User: What surface of the target does the binder cover?

Model: The target is a DUF2690 domain-containing protein from Streptomyces. The binder covers several strands and their neighboring loops, which mix charged groups with exposed tyrosines, and reaches a greasy stretch near the N-terminus. All structures and effects on binding here are computed predictions, not measurements.

User: Here is the target: MALTVAVVGGVAPVLVSDWLAPDPSSCPGSGCGGKAPQSAGCDADAVSLEPPRDNPVRLMVRYNERCDAVWAKVIRARAGDKVTIRVAGGDAESEVVNYGRDQYTRMTYAPGSFTATACAVPSTQSPRTWTKYCTEAEPRSPWR

And the starting 91-residue minibinder, our first parent sequence: MSELKKQVIEYLRELLEIFKKNPRKVENEMMKGFDKLVNKLLIKKGIEPKVYSFEEVKELLSRLFSGKEKEEVLRLLDEVMKIYEEEQRRY

The two are predicted to dock like this:
């Protein structure tokens, strides 16, 4: 409750330290949110959910249970297109396709009972023949 | 202007060195710095800054550079983008 670190006799500033000390934000672990999956070591053993039909840019959700994380990736997009991921009740990440046709988001925290929504959003810079496409993922999704 | 052109070439040389040394650790963030420099150059030339494709950037640099500098910047860009695109697709 109080955030004071005042030390008074036998009651130390330990009260403030208690809620500061239990921030075990490690990655791999529960601290992967906002980190890049490759450099955090979460990409090589991740699994994918790629909807097989009507998926204009090959949007997929990537999931690594070891990292408690999901992220989204597109493969057949174009410059200016966006890829997003959001965990219900949690955080969101987004990224713009800069070069080539591929892009991925940073990881977002996905604890054991998550529901995540990934979307591909066509650029406003140029016309596309497709419109915003989304898919949902959860731990029981048919990951591959 | 000459300073921005030098910075573009030097950034590409640095990227290529990093990418050759660590191809499996190539990330989006490394290209964002290049994007920033290109946009600065485009603004100086009165060209709309936006997200351009690789082919569009190549065409723009081909128009903005000349002589030996043109040959070098296009060579560096091709090498950098080849590694970047291959690594982005690997996973």
């Amino acid at each position: 409750m109080a955030l004071t670190v005042a030390v008074v006799g036998g009651v130390a500033p330990v009260l403030v330290s208690d809620w500061l000390a239990p921030d075990p934000s490690s990655c791999p672990g529960s601290g992967c949110g906002g980190k890049a999956p490759q450099s955090a070591g979460c990409d090589a053993d991740a699994v994918s959910l790629e909807p097989p039909r009507d998926n204009p840019v090959r949007l997929m959700v990537r999931y690594n249970e070891r990292c408690d994380a999901v992220w989204a990736k597109v493969i057949r997009a174009r410059a200016g297109d966006k890829v997003t991921i959001r965990v219900a009740g949690g955080d969101a990440e987004s990224e713009v396709v800069n070069y080539g046709r591929d892009q991925y988001t940073r990881m977002t925290y996905a604890p054991g009972s998550f529901t995540a929504t990934a979307c591909a959003v066509p650029s406003t810079q140029s016309p596309r023949t497709w419109t915003k496409y989304c898919t949902e993922a959860e731990p029981r999704s048919p990951w591959r | 202007m000459s300073e921005l052109k030098k910075q573009v070439i030097e950034y590409l040389r640095e990227l290529l060195e990093i990418f050759k040394k660590n191809p499996r650790k190539v990330e989006n963030e490394m290209m964002k710095g290049f994007d920033k420099l290109v946009n600065k150059l485009l603004i100086k030339k009165g060209i709309e800054p936006k997200v351009y494709s690789f082919e569009e950037v190549k065409e723009l640099l081909s128009r903005l550079f000349s002589g030996k500098e043109k040959e070098e910047v296009l060579r560096l860009l091709d090498e950098v983008m080849k590694i970047y695109e291959e690594e982005q697709r690997r996973y």

In which direction does Glu29Arg push binding?

Model: Upward, by prediction. In the binder's second helix, Glu29 forms a salt bridge with target Arg106. Arginine lies against that residue despite their like charges, while binder Glu27 takes over the bridge, which may compensate. This candidate becomes the parent sequence.

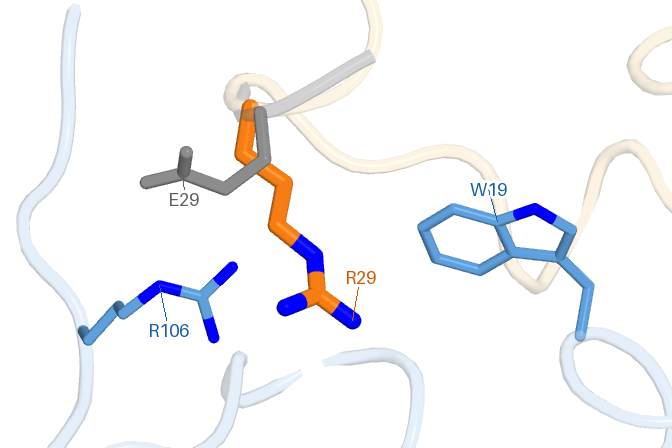
Glu29Arg near target Trp19 and Arg106, with the old binder overlaid on the new pose: old side chain gray, new orange, target residues blue. Only one of the repeated predictions is pictured each time, with dashes for its possible hydrogen bonds; a bond that most other predictions lack is treated as absent in the text.

User: Will Lys50Gly let the binder engage the target more strongly?

Model: No, about as strongly in the prediction. This loop lysine rests against target Gln125, which glycine hardly reaches. New backbone hydrogen bonds from binder Tyr52 and Phe54 to target Tyr99 may offset the loss. The parent sequence keeps lysine.

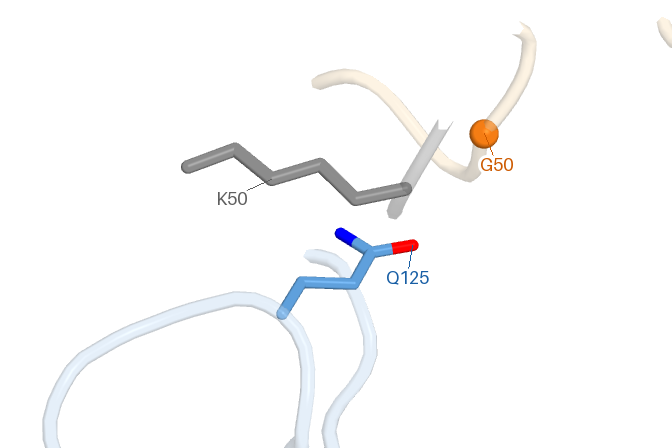
Lys50Gly beside target Gln125.

User: Suppose I introduce Asn22His. What happens to binding?

Model: Predicted binding increases. The loop asparagine only grazes target Leu20, whereas histidine settles against it, as does binder Lys25. The ring probably covers this greasy side chain better. His22 joins the parent sequence.

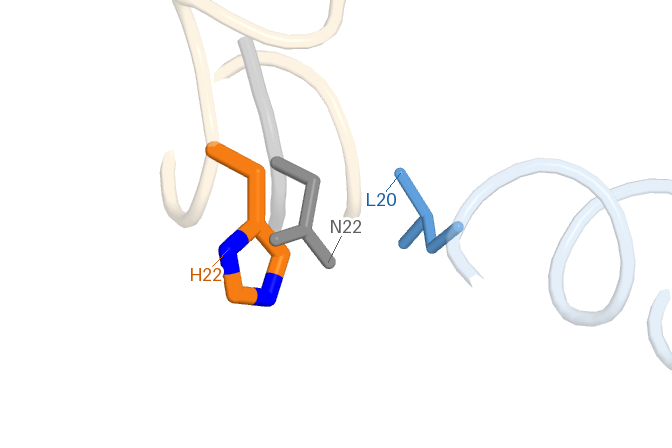
Asn22His beside target Leu20.

User: Say what Tyr91Arg does to the interaction.

Model: It is predicted to tighten it. The binder's terminal tyrosine lies against target Gln38, Asp43 and Tyr104. Arginine keeps these contacts and the backbone hydrogen bonds to target Arg62 and Trp71. It also touches Pro37, hydrogen-bonds to Gln38 and forms a salt bridge with Asp43, so a positive charge seems to suit this site. The change is carried forward.

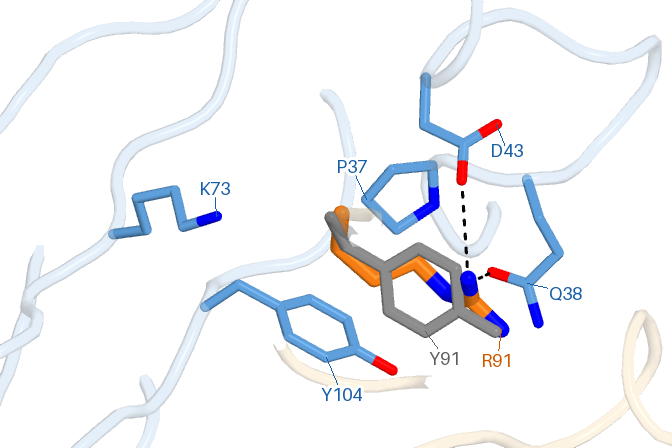
Tyr91Arg among target Pro37, Gln38, Asp43, Lys73 and Tyr104.

User: Which way does Phe54Tyr push binding?

Model: Nowhere; predicted binding stays put. Either ring, in the binder's third helix, sits against target Tyr99, though the tyrosine version lacks a backbone hydrogen bond to it. Phe54 remains.

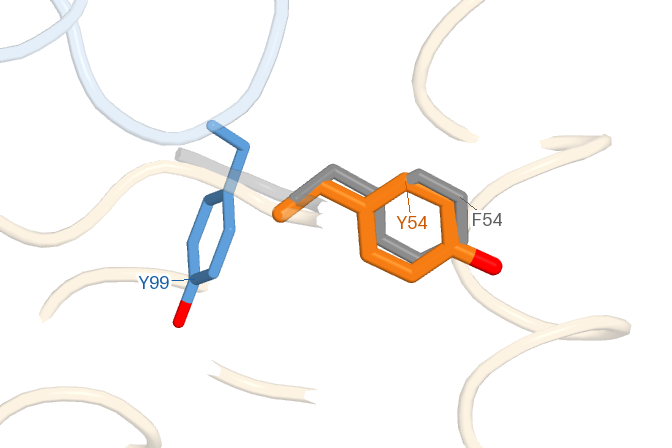
Phe54Tyr beside target Tyr99.

User: Will Glu85Pro make the binder engage more strongly?

Model: No, far less strongly, by prediction. Glu85 only brushes target Gly100, yet with proline no reliable bound arrangement emerges. Proline likely disrupts the binder's fourth helix, which carries several contacts. The candidate is dropped.

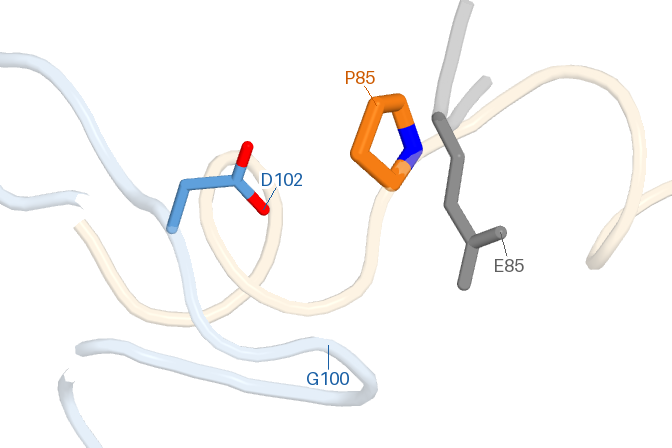
Glu85Pro overlaid on the earlier pose, near target Gly100 and Asp102.

User: What happens to binding with Arg29Asn?

Model: Modelled binding stays put. In the parent sequence, Arg29 now bridges to target Glu93 and Glu95, still beside Arg106. Asparagine gives up both the attraction and the repulsion and touches target Leu3. Perhaps the earlier gain owes more to removing glutamate than to adding arginine. Arg29 stays.

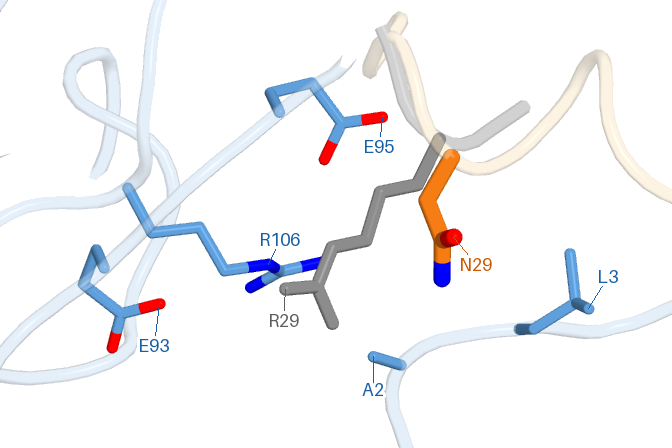
Arg29Asn with target Ala2, Leu3, Glu93, Glu95 and Arg106.

User: Say what Gln7Leu does to the interaction.

Model: Nothing notable; the predicted interaction holds. Neither residue, in the binder's first helix, makes a lasting target contact in this comparison. The parent sequence is unchanged.

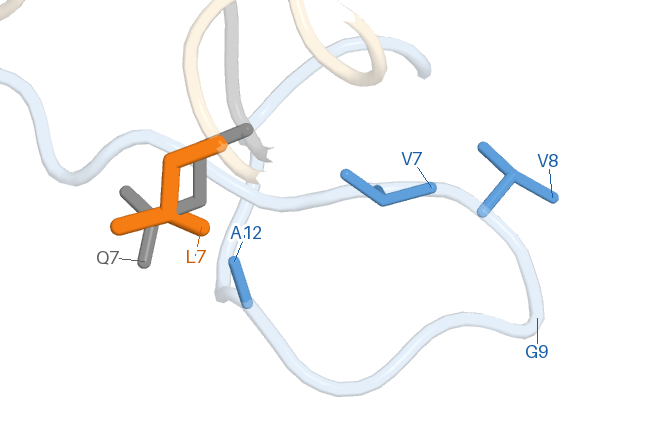
Gln7Leu near target Val7, Val8, Gly9 and Ala12.

User: In which direction does Lys32Arg push binding?

Model: Upward, the prediction says. Both residues form a salt bridge from the second helix to target Glu95. Arginine's broader charged group may settle the surroundings better: binder Lys25 gains a backbone hydrogen bond to target Gln38, binder Asn28 gains a hydrogen bond to target Tyr104, and binder Arg29 nestles against Glu95. Arg32 enters the parent sequence.

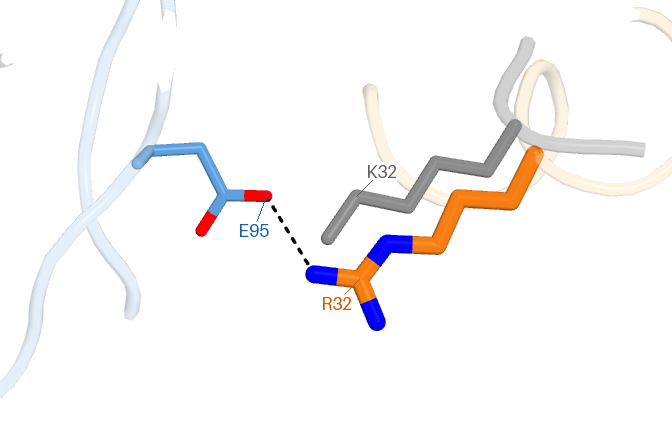
Lys32Arg beside target Glu95.

User: Will Glu85Arg give stronger engagement?

Model: No, it is predicted to be about as strong. Glutamate has no stable contact here, and arginine merely skims target Tyr99 and Gly100. This position seems to tolerate either charge, provided the helix survives. Glu85 is retained.

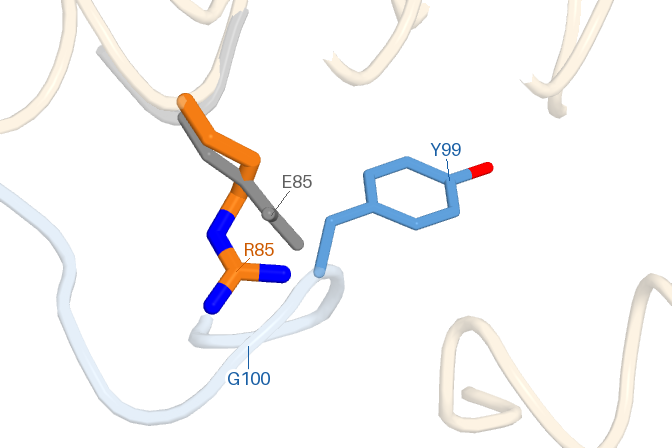
Glu85Arg near target Tyr99 and Gly100.

User: Suppose I introduce Arg91Tyr. What happens?

Model: Predicted binding decreases sharply. Tyrosine still hydrogen-bonds to target Gln38 but loses the Asp43 salt bridge, and its backbone bonds to target Lys73 instead of Arg62 and Trp71. Binder Lys25 and Arg29 also lose contacts. This supports arginine as an anchor for the binder's end, and it stays.

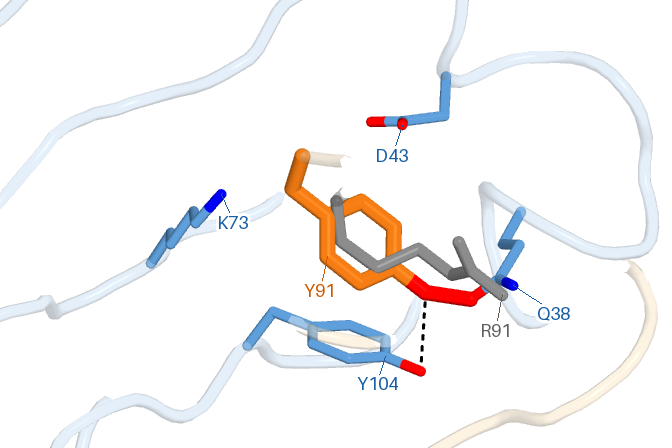
Arg91Tyr with target Gln38, Asp43, Lys73 and Tyr104, the old binder overlaid on the new pose.

User: Say what Asp35Ala does to the interaction.

Model: It loosens the modelled interaction. From the second helix, aspartate hydrogen-bonds to target Asn98 and Tyr99. Alanine still touches Tyr99 but cannot make those bonds, which probably explains the decline, along with contacts lost by binder Lys25 and Arg29. Asp35 is kept.

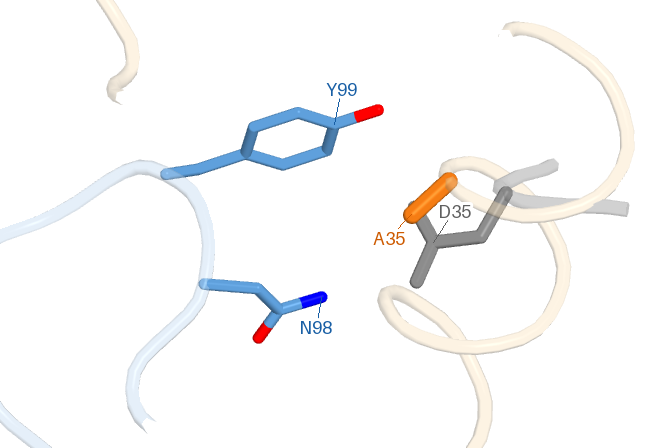
Asp35Ala beside target Asn98 and Tyr99.

User: Which way does Tyr52Phe push binding?

Model: Downward, by prediction. This loop tyrosine scarcely meets target Ala79 and Asn98, and phenylalanine actually gains a backbone hydrogen bond to target Tyr99, so local contacts don't explain it. The cost may lie elsewhere, as binder Asn28 loses hydrogen bonds to target Gln103 and Tyr104. Tyr52 remains.

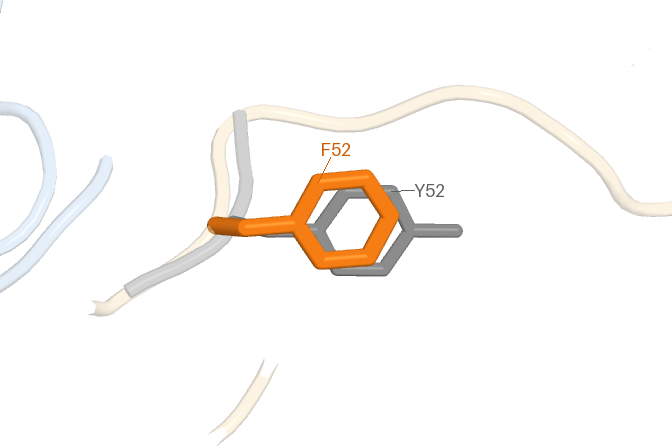
Tyr52Phe, with no target residue close enough to draw.

User: Will Tyr11Asp let the binder engage more strongly?

Model: No, about as strongly in the prediction. This first-helix tyrosine has no consistent target contact, and aspartate just grazes target Val11. The parent sequence stands.

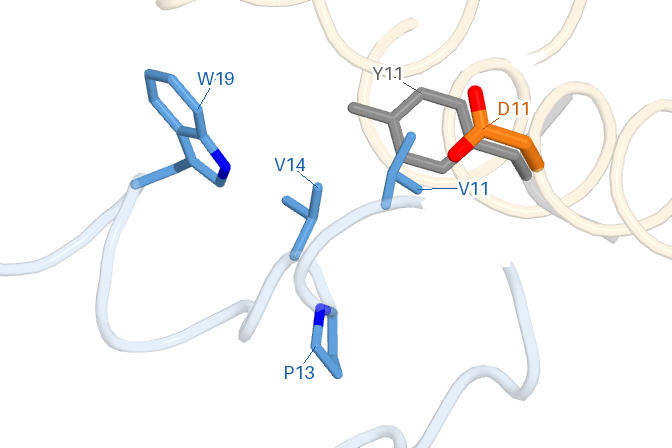
Tyr11Asp near target Val11, Pro13, Val14 and Trp19.

User: What happens to binding with Leu15Ser?

Model: Predicted binding falls steeply. Leu15, in the first helix, has no regular target contact, but serine leaves the complex without a dependable pose. The leucine presumably supports the binder's hydrophobic core, and it is kept.

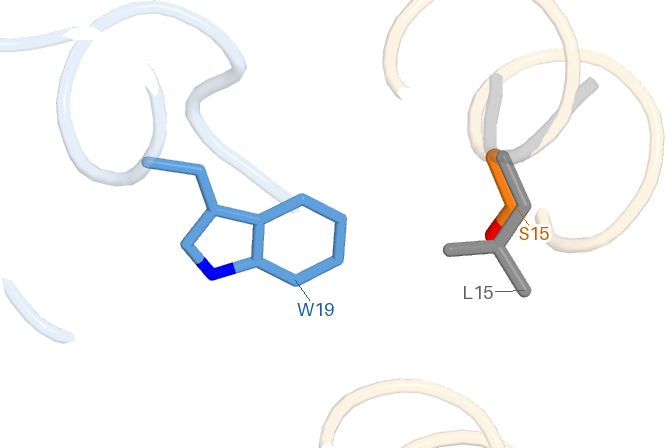
Leu15Ser overlaid on the earlier pose, near target Trp19.

User: Say what Leu37Asn does to the interaction.

Model: It greatly loosens the predicted interaction. Leu37, in the second helix, makes no persistent target contact, yet with asparagine the binder cannot be placed reliably. A polar group probably disturbs the packing between its helices. The candidate is dropped.

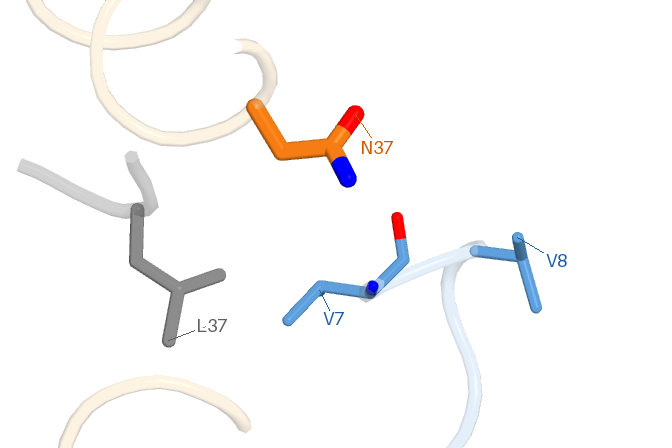
Leu37Asn overlaid on the earlier pose, near target Val7 and Val8.

User: Which design comes out best, and what does this target want?

Model: The best combines Glu29Arg, Asn22His, Tyr91Arg and Lys32Arg. It has a confidently modelled interface and is predicted to bind far better than the start: MSELKKQVIEYLRELLEIFKKHPRKVENRMMRGFDKLVNKLLIKKGIEPKVYSFEEVKELLSRLFSGKEKEEVLRLLDEVMKIYEEEQRRR

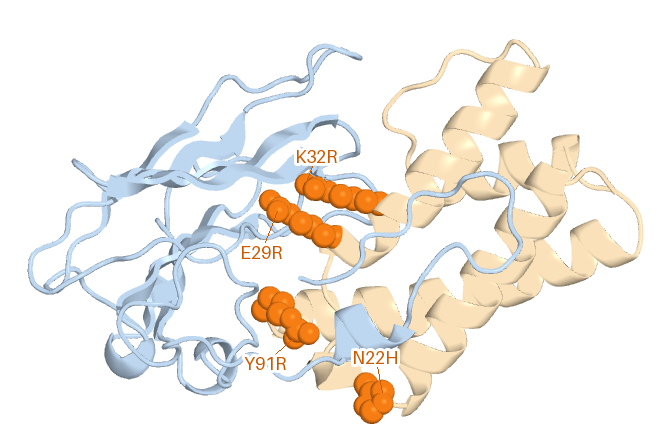
The final complex, target pale blue and binder pale orange, with side chains that differ from the start as orange spheres.

The predictions favor arginine at binder position 91 for target Asp43, arginine at 32 for target Glu95, and histidine at 22 over target Leu20. Position 29 does better with arginine than glutamate, though asparagine serves about as well.

They also favor surrounding target Tyr99 with nonpolar and aromatic side chains, here binder Met31, Phe34, Phe54, Met81 and Tyr84, while Asp35 supplies hydrogen bonds. Binder Asn28 and Gln88 engage target Gln103 and Tyr104, and binder Val51 covers the patch around target Val96. Of these binder positions, only 35 and 54 are probed by changes.

Binder positions 7, 11 and 50 tolerate the replacements tried. The predictions disfavor proline at 85, tyrosine at 91, alanine at 35, phenylalanine at 52, and polar replacements for Leu15 and Leu37, which appear to hold the binding surface in shape from behind.